User: The target is a type II toxin-antitoxin system MqsR family toxin from Pseudomonadota.

Target sequence: MDKRTPHHKLPLIRLAIAERRYRFTRVALEGALELGLESTEQVLAVITGLTSADFYKSMTTYADHSIWQDVYRPRVNGRQAYVKLTLQGDLLIVSFKEK

Starting design, an 80-residue minibinder: MTEMEKYFEKVFKKVKKKYEDELSEYKGNAIKIFSKMYDEVEEAMEKYAKKNGVSREEMYEVLNDKFDDEIKAFLKSRNQ

How does this design sit on the target?

Reply: Every structure and outcome here is computed, and none is measured. The binder lays its second and third helices and a loop against a target helix. Binder I31, F34, I71 and L75 gather around target L15, while binder N64, F67, D68 and I71 cover target P11.

Around them, binder Y26 hydrogen-bonds to target E19, and binder R78 and D68 form salt bridges with target E19 and R14, respectively. The binder's G28 and N29 meet target R21, and its Y38 rests against target K9.

User: What happens with N64->V? Binder N64, in helix 3, lies against target P11.

Reply: The design is a far poorer predicted binder than the start, which remains the template, the best design so far. No reliable binding pose emerges. Valine removes a polar group and, being beta-branched, suits helices poorly, and either could matter.

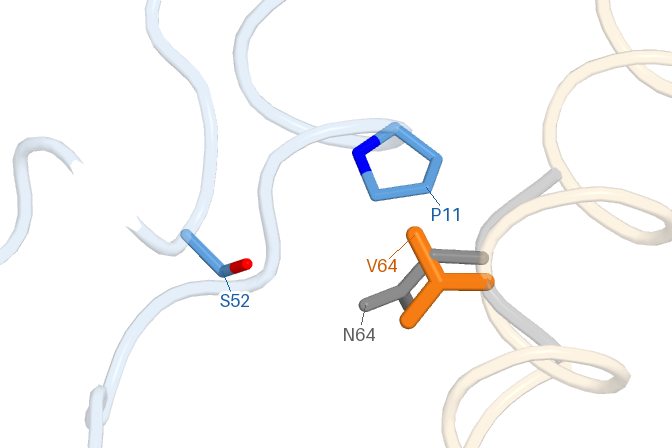
N64->V is shown with the old side chain in gray, the new one in orange, and target P11 and S52 in blue. Each close-up shows one of several predicted models, with close polar atoms joined by dashes; a bond that most other predictions lack is treated as absent in the text.

User: And Y38->W/N64->W/I71->L? The original residues touch target K9, P11, and both P11 and L15, respectively.

Reply: The calculation strongly disfavors this design and cannot place it with confidence. The tryptophans may crowd the interface, but no single edit can be blamed.

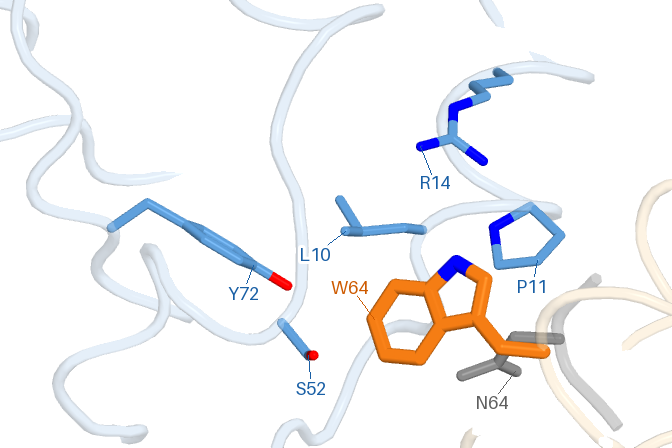
N64->W is shown with target L10, P11, R14, S52 and Y72.

User: What about A30->E/E42->H/L75->I? Binder A30 grazes target L15 and E19, E42 grazes target K9, and L75 rests on target L15.

Reply: These edits are predicted to destabilize the complex greatly, and its arrangement becomes uncertain. A new glutamate might repel target E19, or isoleucine might fit target L15 less well, though there are no dependable contacts to check.

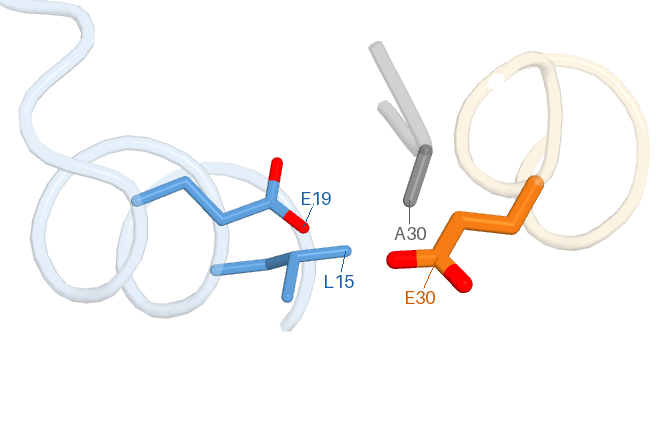
A30->E appears beside target L15 and E19.

User: How does N29->E/N64->M/F67->V fare? Binder N29 leans on target R21, and N64 and F67 on target P11.

Reply: It is a much poorer predicted binder. Binder E29 adds a salt bridge to target R21, M64 reaches target K9 and P11, and I31 gains a backbone hydrogen bond to target E19, but V67 hardly reaches P11. Losing the aromatic cover or the polar side chain at 64 may outweigh those gains.

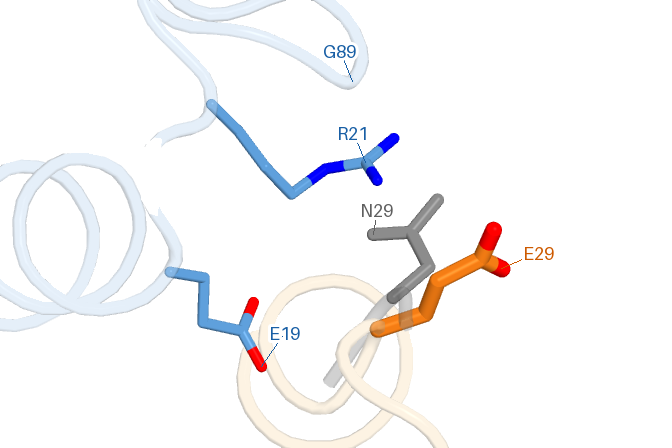
N29->E is drawn with target E19, R21 and G89.

User: Consider I31->K/Y38->I/R78->K. Binder I31 contacts target L15, A16 and R21, Y38 contacts target K9, and R78 pairs with target E19.

Reply: This design is disfavored by the calculation. Binder K31 shifts to target L87 and G89, I38 touches target K9 and L12, and K78 has no lasting partner. The binder's Y26 hydrogen bond and N29 packing also disappear. Putting a charge at the largely hydrophobic site of I31 is a plausible cause, though it is not isolated.

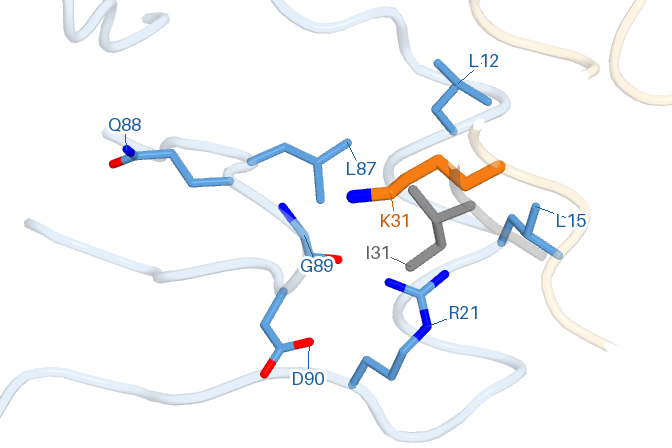
I31->K is shown among target L12, L15, R21, L87 and G89.

User: What does D68->E do? Binder D68 sits against target P11 and forms a salt bridge with target R14.

Reply: It is predicted to destabilize the complex. E68 keeps both interactions, so the contacts do not explain the drop. The longer, more flexible side chain may cost more to hold in place.

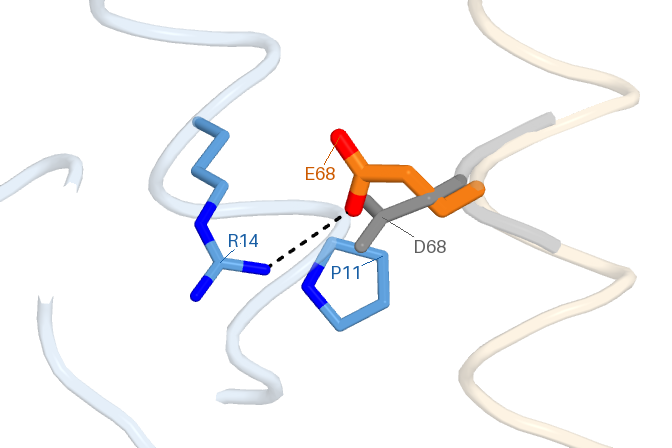
D68->E appears with target P11 and R14.

User: And N64->D, where the binder's asparagine touches target P11?

Reply: This is a better predicted binder and becomes the template. D64 still lies against target P11, with no new partner to explain the gain. Aspartate keeps asparagine's size and polarity, which valine does not, and its charge may suit a surface bearing target K9 and R14.

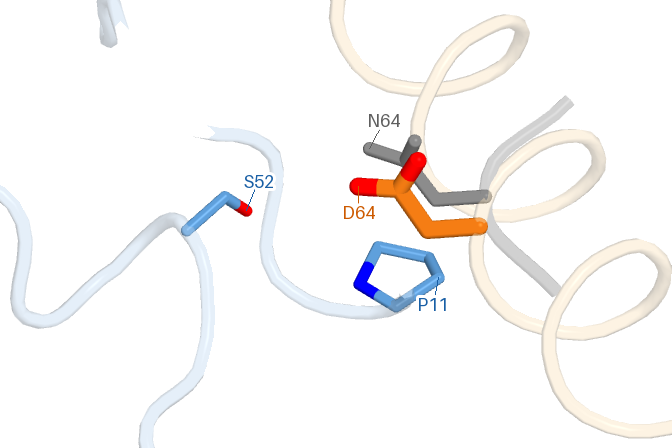
N64->D is drawn with target P11 and S52.

User: With D64 in place, what about Y26->W/N29->G/F34->L? Binder Y26 hydrogen-bonds to target E19, N29 touches target R21, and F34 touches target L15.

Reply: The calculation disfavors it heavily. Binder W26 and G29 lose their hold, and L34 moves to target L12. Binder D39 gains a salt bridge to target K9, but the loop's backbone hydrogen bonds to target R21 and E19 vanish, and I31 leaves target A16. Together the edits seem to unseat the loop.

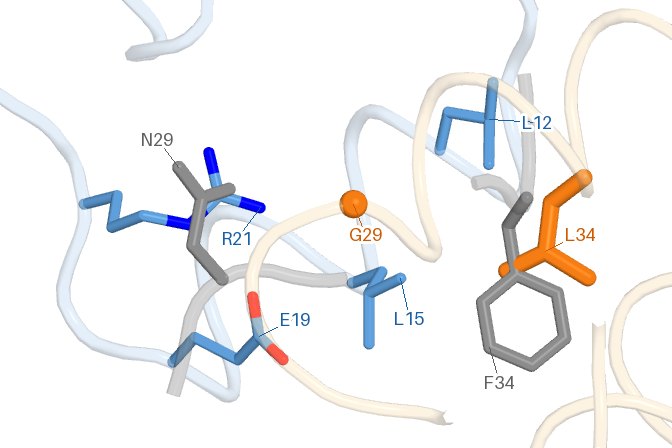
F34->L and N29->G are shown with target L12, L15, E19 and R21.

User: How about G28->Q/I31->W/I71->F? Binder G28 has a backbone hydrogen bond to target R21, I31 meets target L15, A16 and R21, and I71 meets target P11 and L15.

Reply: The result is a far poorer predicted binder, with no trustworthy pose. Every edit adds bulk, so overcrowding is a reasonable guess, and the loop may also need glycine's flexibility.

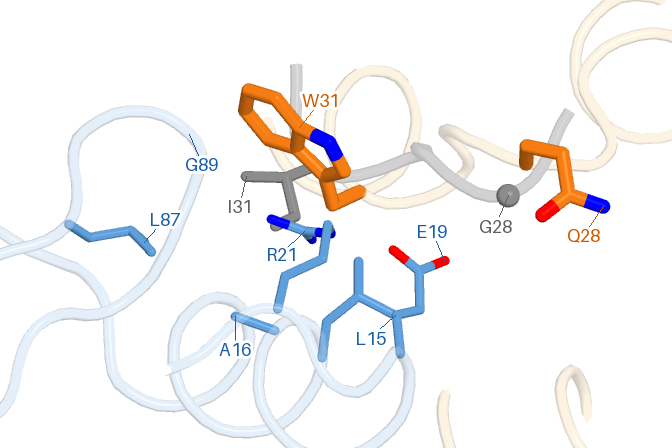
I31->W and G28->Q appear with target L15, A16, E19 and R21.

User: What does A30->S do? In this template, binder A30 makes a backbone hydrogen bond to target E19.

Reply: Predicted binding is essentially unchanged, and the template keeps A30. Serine retains the backbone bond and adds a side-chain hydrogen bond to target E19, while binder D68 regains its salt bridge with target R14. Such polar contacts may only just repay the cost of displacing water.

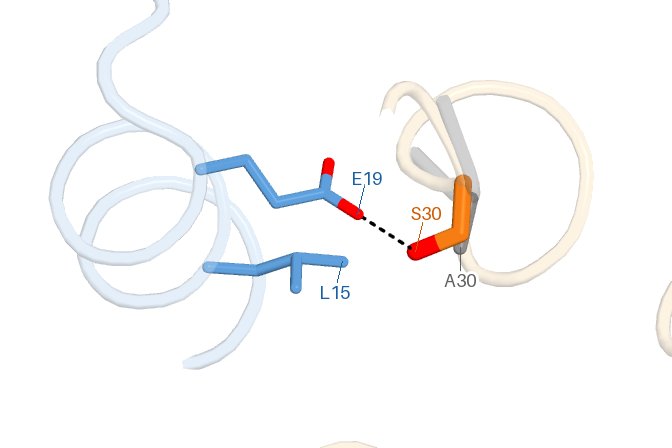
A30->S is shown beside target L15 and E19.

User: And I31->L/Y38->E/D68->A? Binder I31 sits on target L15, A16 and R21, and Y38 on target K9, while D68 only skims target P11 and R14 in this template.

Reply: The combination is predicted to destabilize the complex severely. No convincing placement is found. Reshaping position 31 while removing an aromatic ring and trimming position 68 may disturb the fit in several places at once.

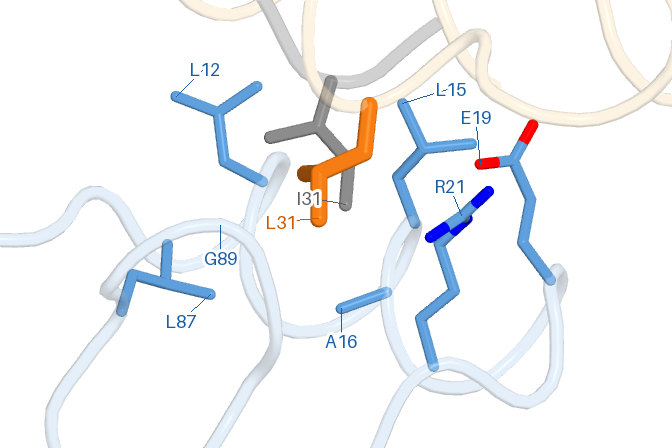
I31->L is drawn among target L12, L15, A16, E19 and R21.

User: What about A30->S/I33->V/Y60->T? Binder A30 has its backbone bond to target E19, while I33 in helix 2 and Y60 in helix 3 make no consistent target contact.

Reply: The calculation favors this design, so all three edits join D64 in the template. Binder S30 bonds to target E19 through backbone and side chain, D68 regains its bridge to target R14, and G28 loses its bond to target R21. V33 and T60 stay off the interface. Since A30->S alone makes no clear difference, one or both of the other edits probably contribute, perhaps by adjusting how the binder's helices settle.

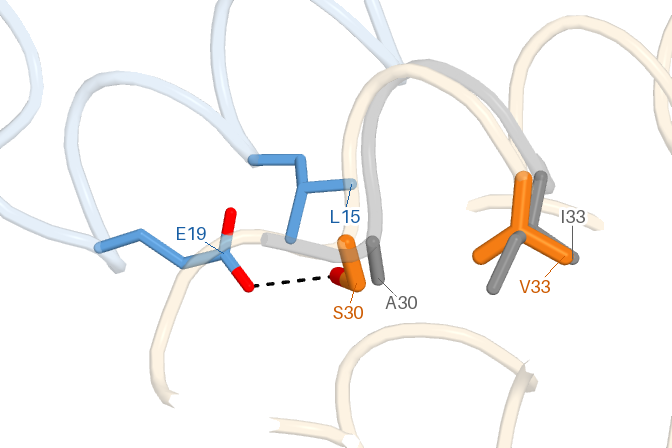
A30->S and I33->V appear with target L15 and E19.

User: How does Y26->F fare? Binder Y26 both rests on target E19 and hydrogen-bonds to it.

Reply: It gives a poorer predicted binder. F26 keeps no regular contact with the target. Only the hydroxyl is removed, which suggests that its hydrogen bond holds the ring against target E19.

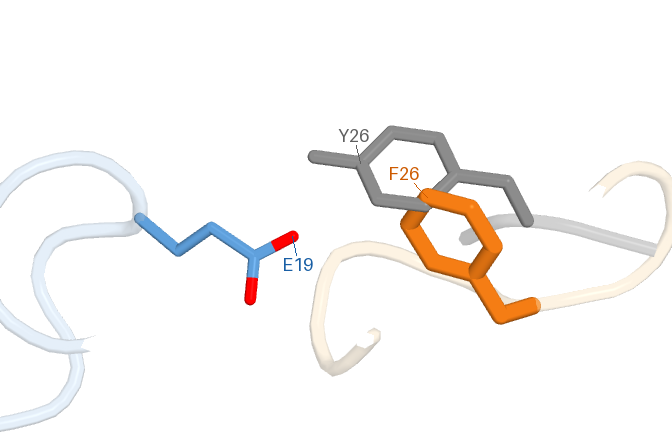
Y26->F is shown with target E19.

User: And D68->N? Binder D68 now lies on target P11 and pairs with target R14.

Reply: This edit is strongly disfavored by the calculation. N68 only brushes those residues. Asparagine is about the same size but neutral, so the lost salt bridge is the likely cause, with nothing to replace it.

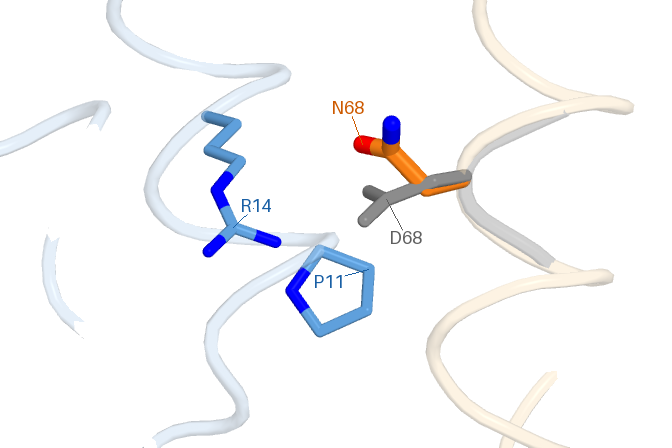
D68->N is drawn beside target P11 and R14.

User: What about D68->W, replacing the same aspartate at target P11 and R14?

Reply: The calculation has no clear preference, and D68 stays. W68 lies against both target residues without a salt bridge. A broad aromatic ring can pack well on proline and arginine, which may make up for the missing charge.

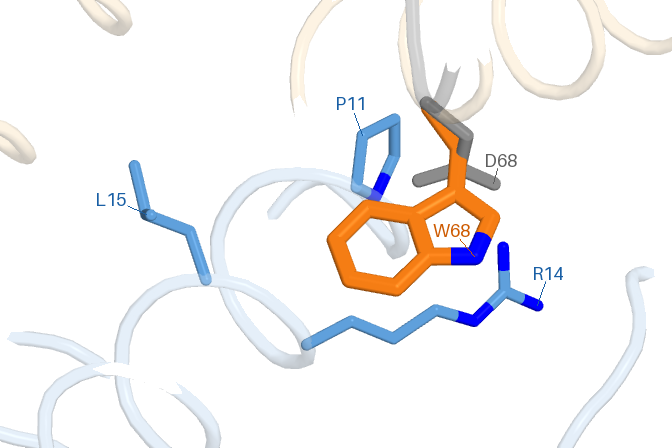
D68->W appears with target P11, R14 and L15.

User: Consider I31->V/K66->Q/R78->L. Binder I31 touches target L15, A16 and R21, while K66 and R78 have no persistent target partner in this template.

Reply: It is about as good a predicted binder as the template, which is retained. Binder V31 keeps target L15 and A16 and trades R21 for L87. Q66 and L78 remain unengaged, and binder E42 loses a salt bridge to target K9. Valine probably preserves enough of isoleucine's branched, hydrophobic shape.

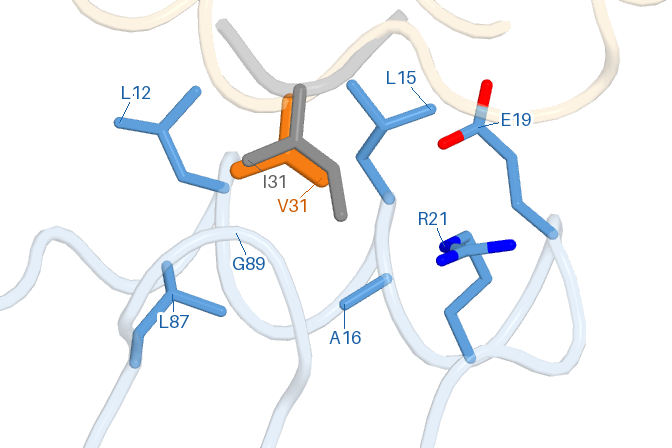
I31->V is shown among target L15, A16, R21 and L87.

User: How about S35->D/E42->N/D68->G? Binder S35 grazes target L12, E42 pairs with target K9, and D68 engages target P11 and R14.

Reply: The design is predicted to destabilize the complex sharply, and its pose is unresolved. It removes the acidic partners of target K9 and R14, puts a charge near target L12 and places glycine in a helix. Any of these could contribute.

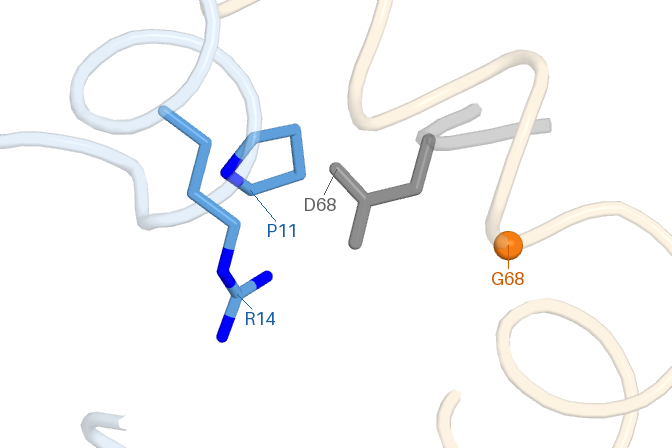
D68->G is shown with target P11 and R14, the variant overlaid on the earlier design's pose.

User: What does N29->D do? Binder N29, in the loop, leans on target R21.

Reply: The predicted stability of the complex hardly moves, so N29 is kept. D29 forms a salt bridge with target R21, but binder S30 loses its backbone bond to target E19. The gain and loss may cancel.

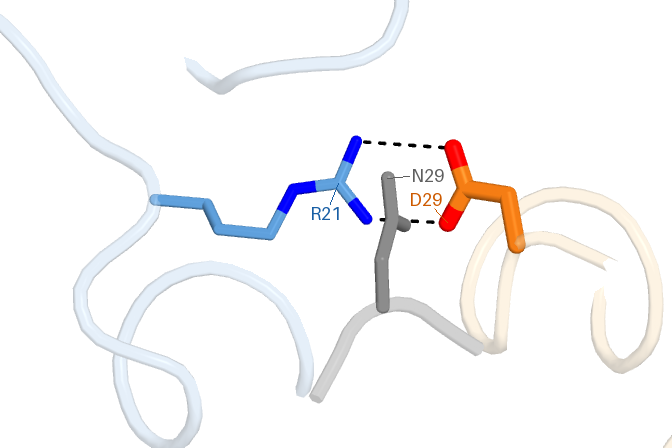
N29->D is shown with target R21, the old binder overlaid on the new pose.

User: And D68->L, at the aspartate that touches target P11 and bridges to target R14?

Reply: That is a much poorer predicted binder, and the template stands. L68 touches target R14 but loses the salt bridge and the packing on P11. Leucine lacks aspartate's charge and presumably offers too little surface to compensate as tryptophan may.

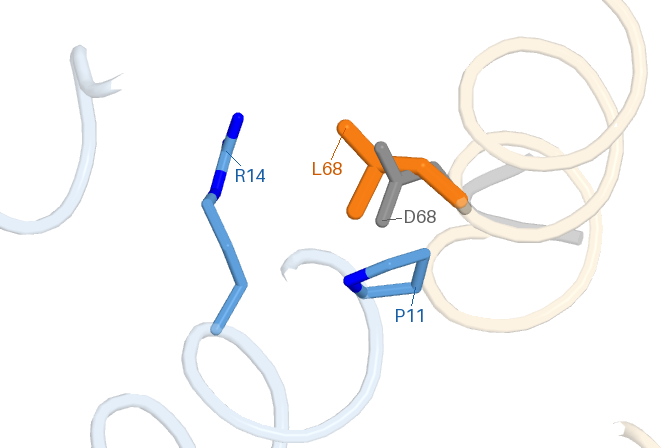
D68->L is drawn with target P11 and R14.

User: Which design is best overall, and what does this target want from a binder?

Reply: The best carries A30->S/I33->V/Y60->T/N64->D. It is a far better predicted binder than the start, with a confidently modelled interface.

Its sequence: MTEMEKYFEKVFKKVKKKYEDELSEYKGNSIKVFSKMYDEVEEAMEKYAKKNGVSREEMTEVLDDKFDDEIKAFLKSRNQ

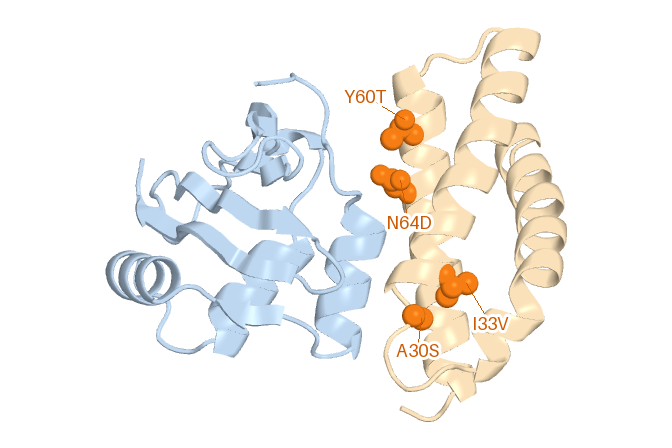
The whole final complex is shown with the target in pale blue, the binder in pale orange, and side chains that differ from the start as orange spheres.

The predictions favor a hydrophobic center, with binder I31, F34, I71 and L75 around target L15 and reaching to target P11 and A16. Position 31 appears to suit a branched hydrophobic side chain, isoleucine or valine. Designs with lysine, leucine or tryptophan there are disfavored, though all carry other edits.

Near target K9, P11 and R14, the predictions favor acidic side chains. Binder 64 does best as aspartate and poorly as valine. Binder 68 suits aspartate or, about equally, tryptophan, while glutamate and especially asparagine and leucine are best avoided. Binder Y38 packs against target K9, and E42 pairs with its charge.

At target E19, the favored binder loop offers hydroxyls from Y26 and S30, with N29 resting on target R21, and removing the tyrosine hydroxyl weakens predicted binding. An extra hydrogen bond or salt bridge in this loop brings no predicted gain by itself, whereas edits away from the interface, as at binder 33 and 60, can help in combination.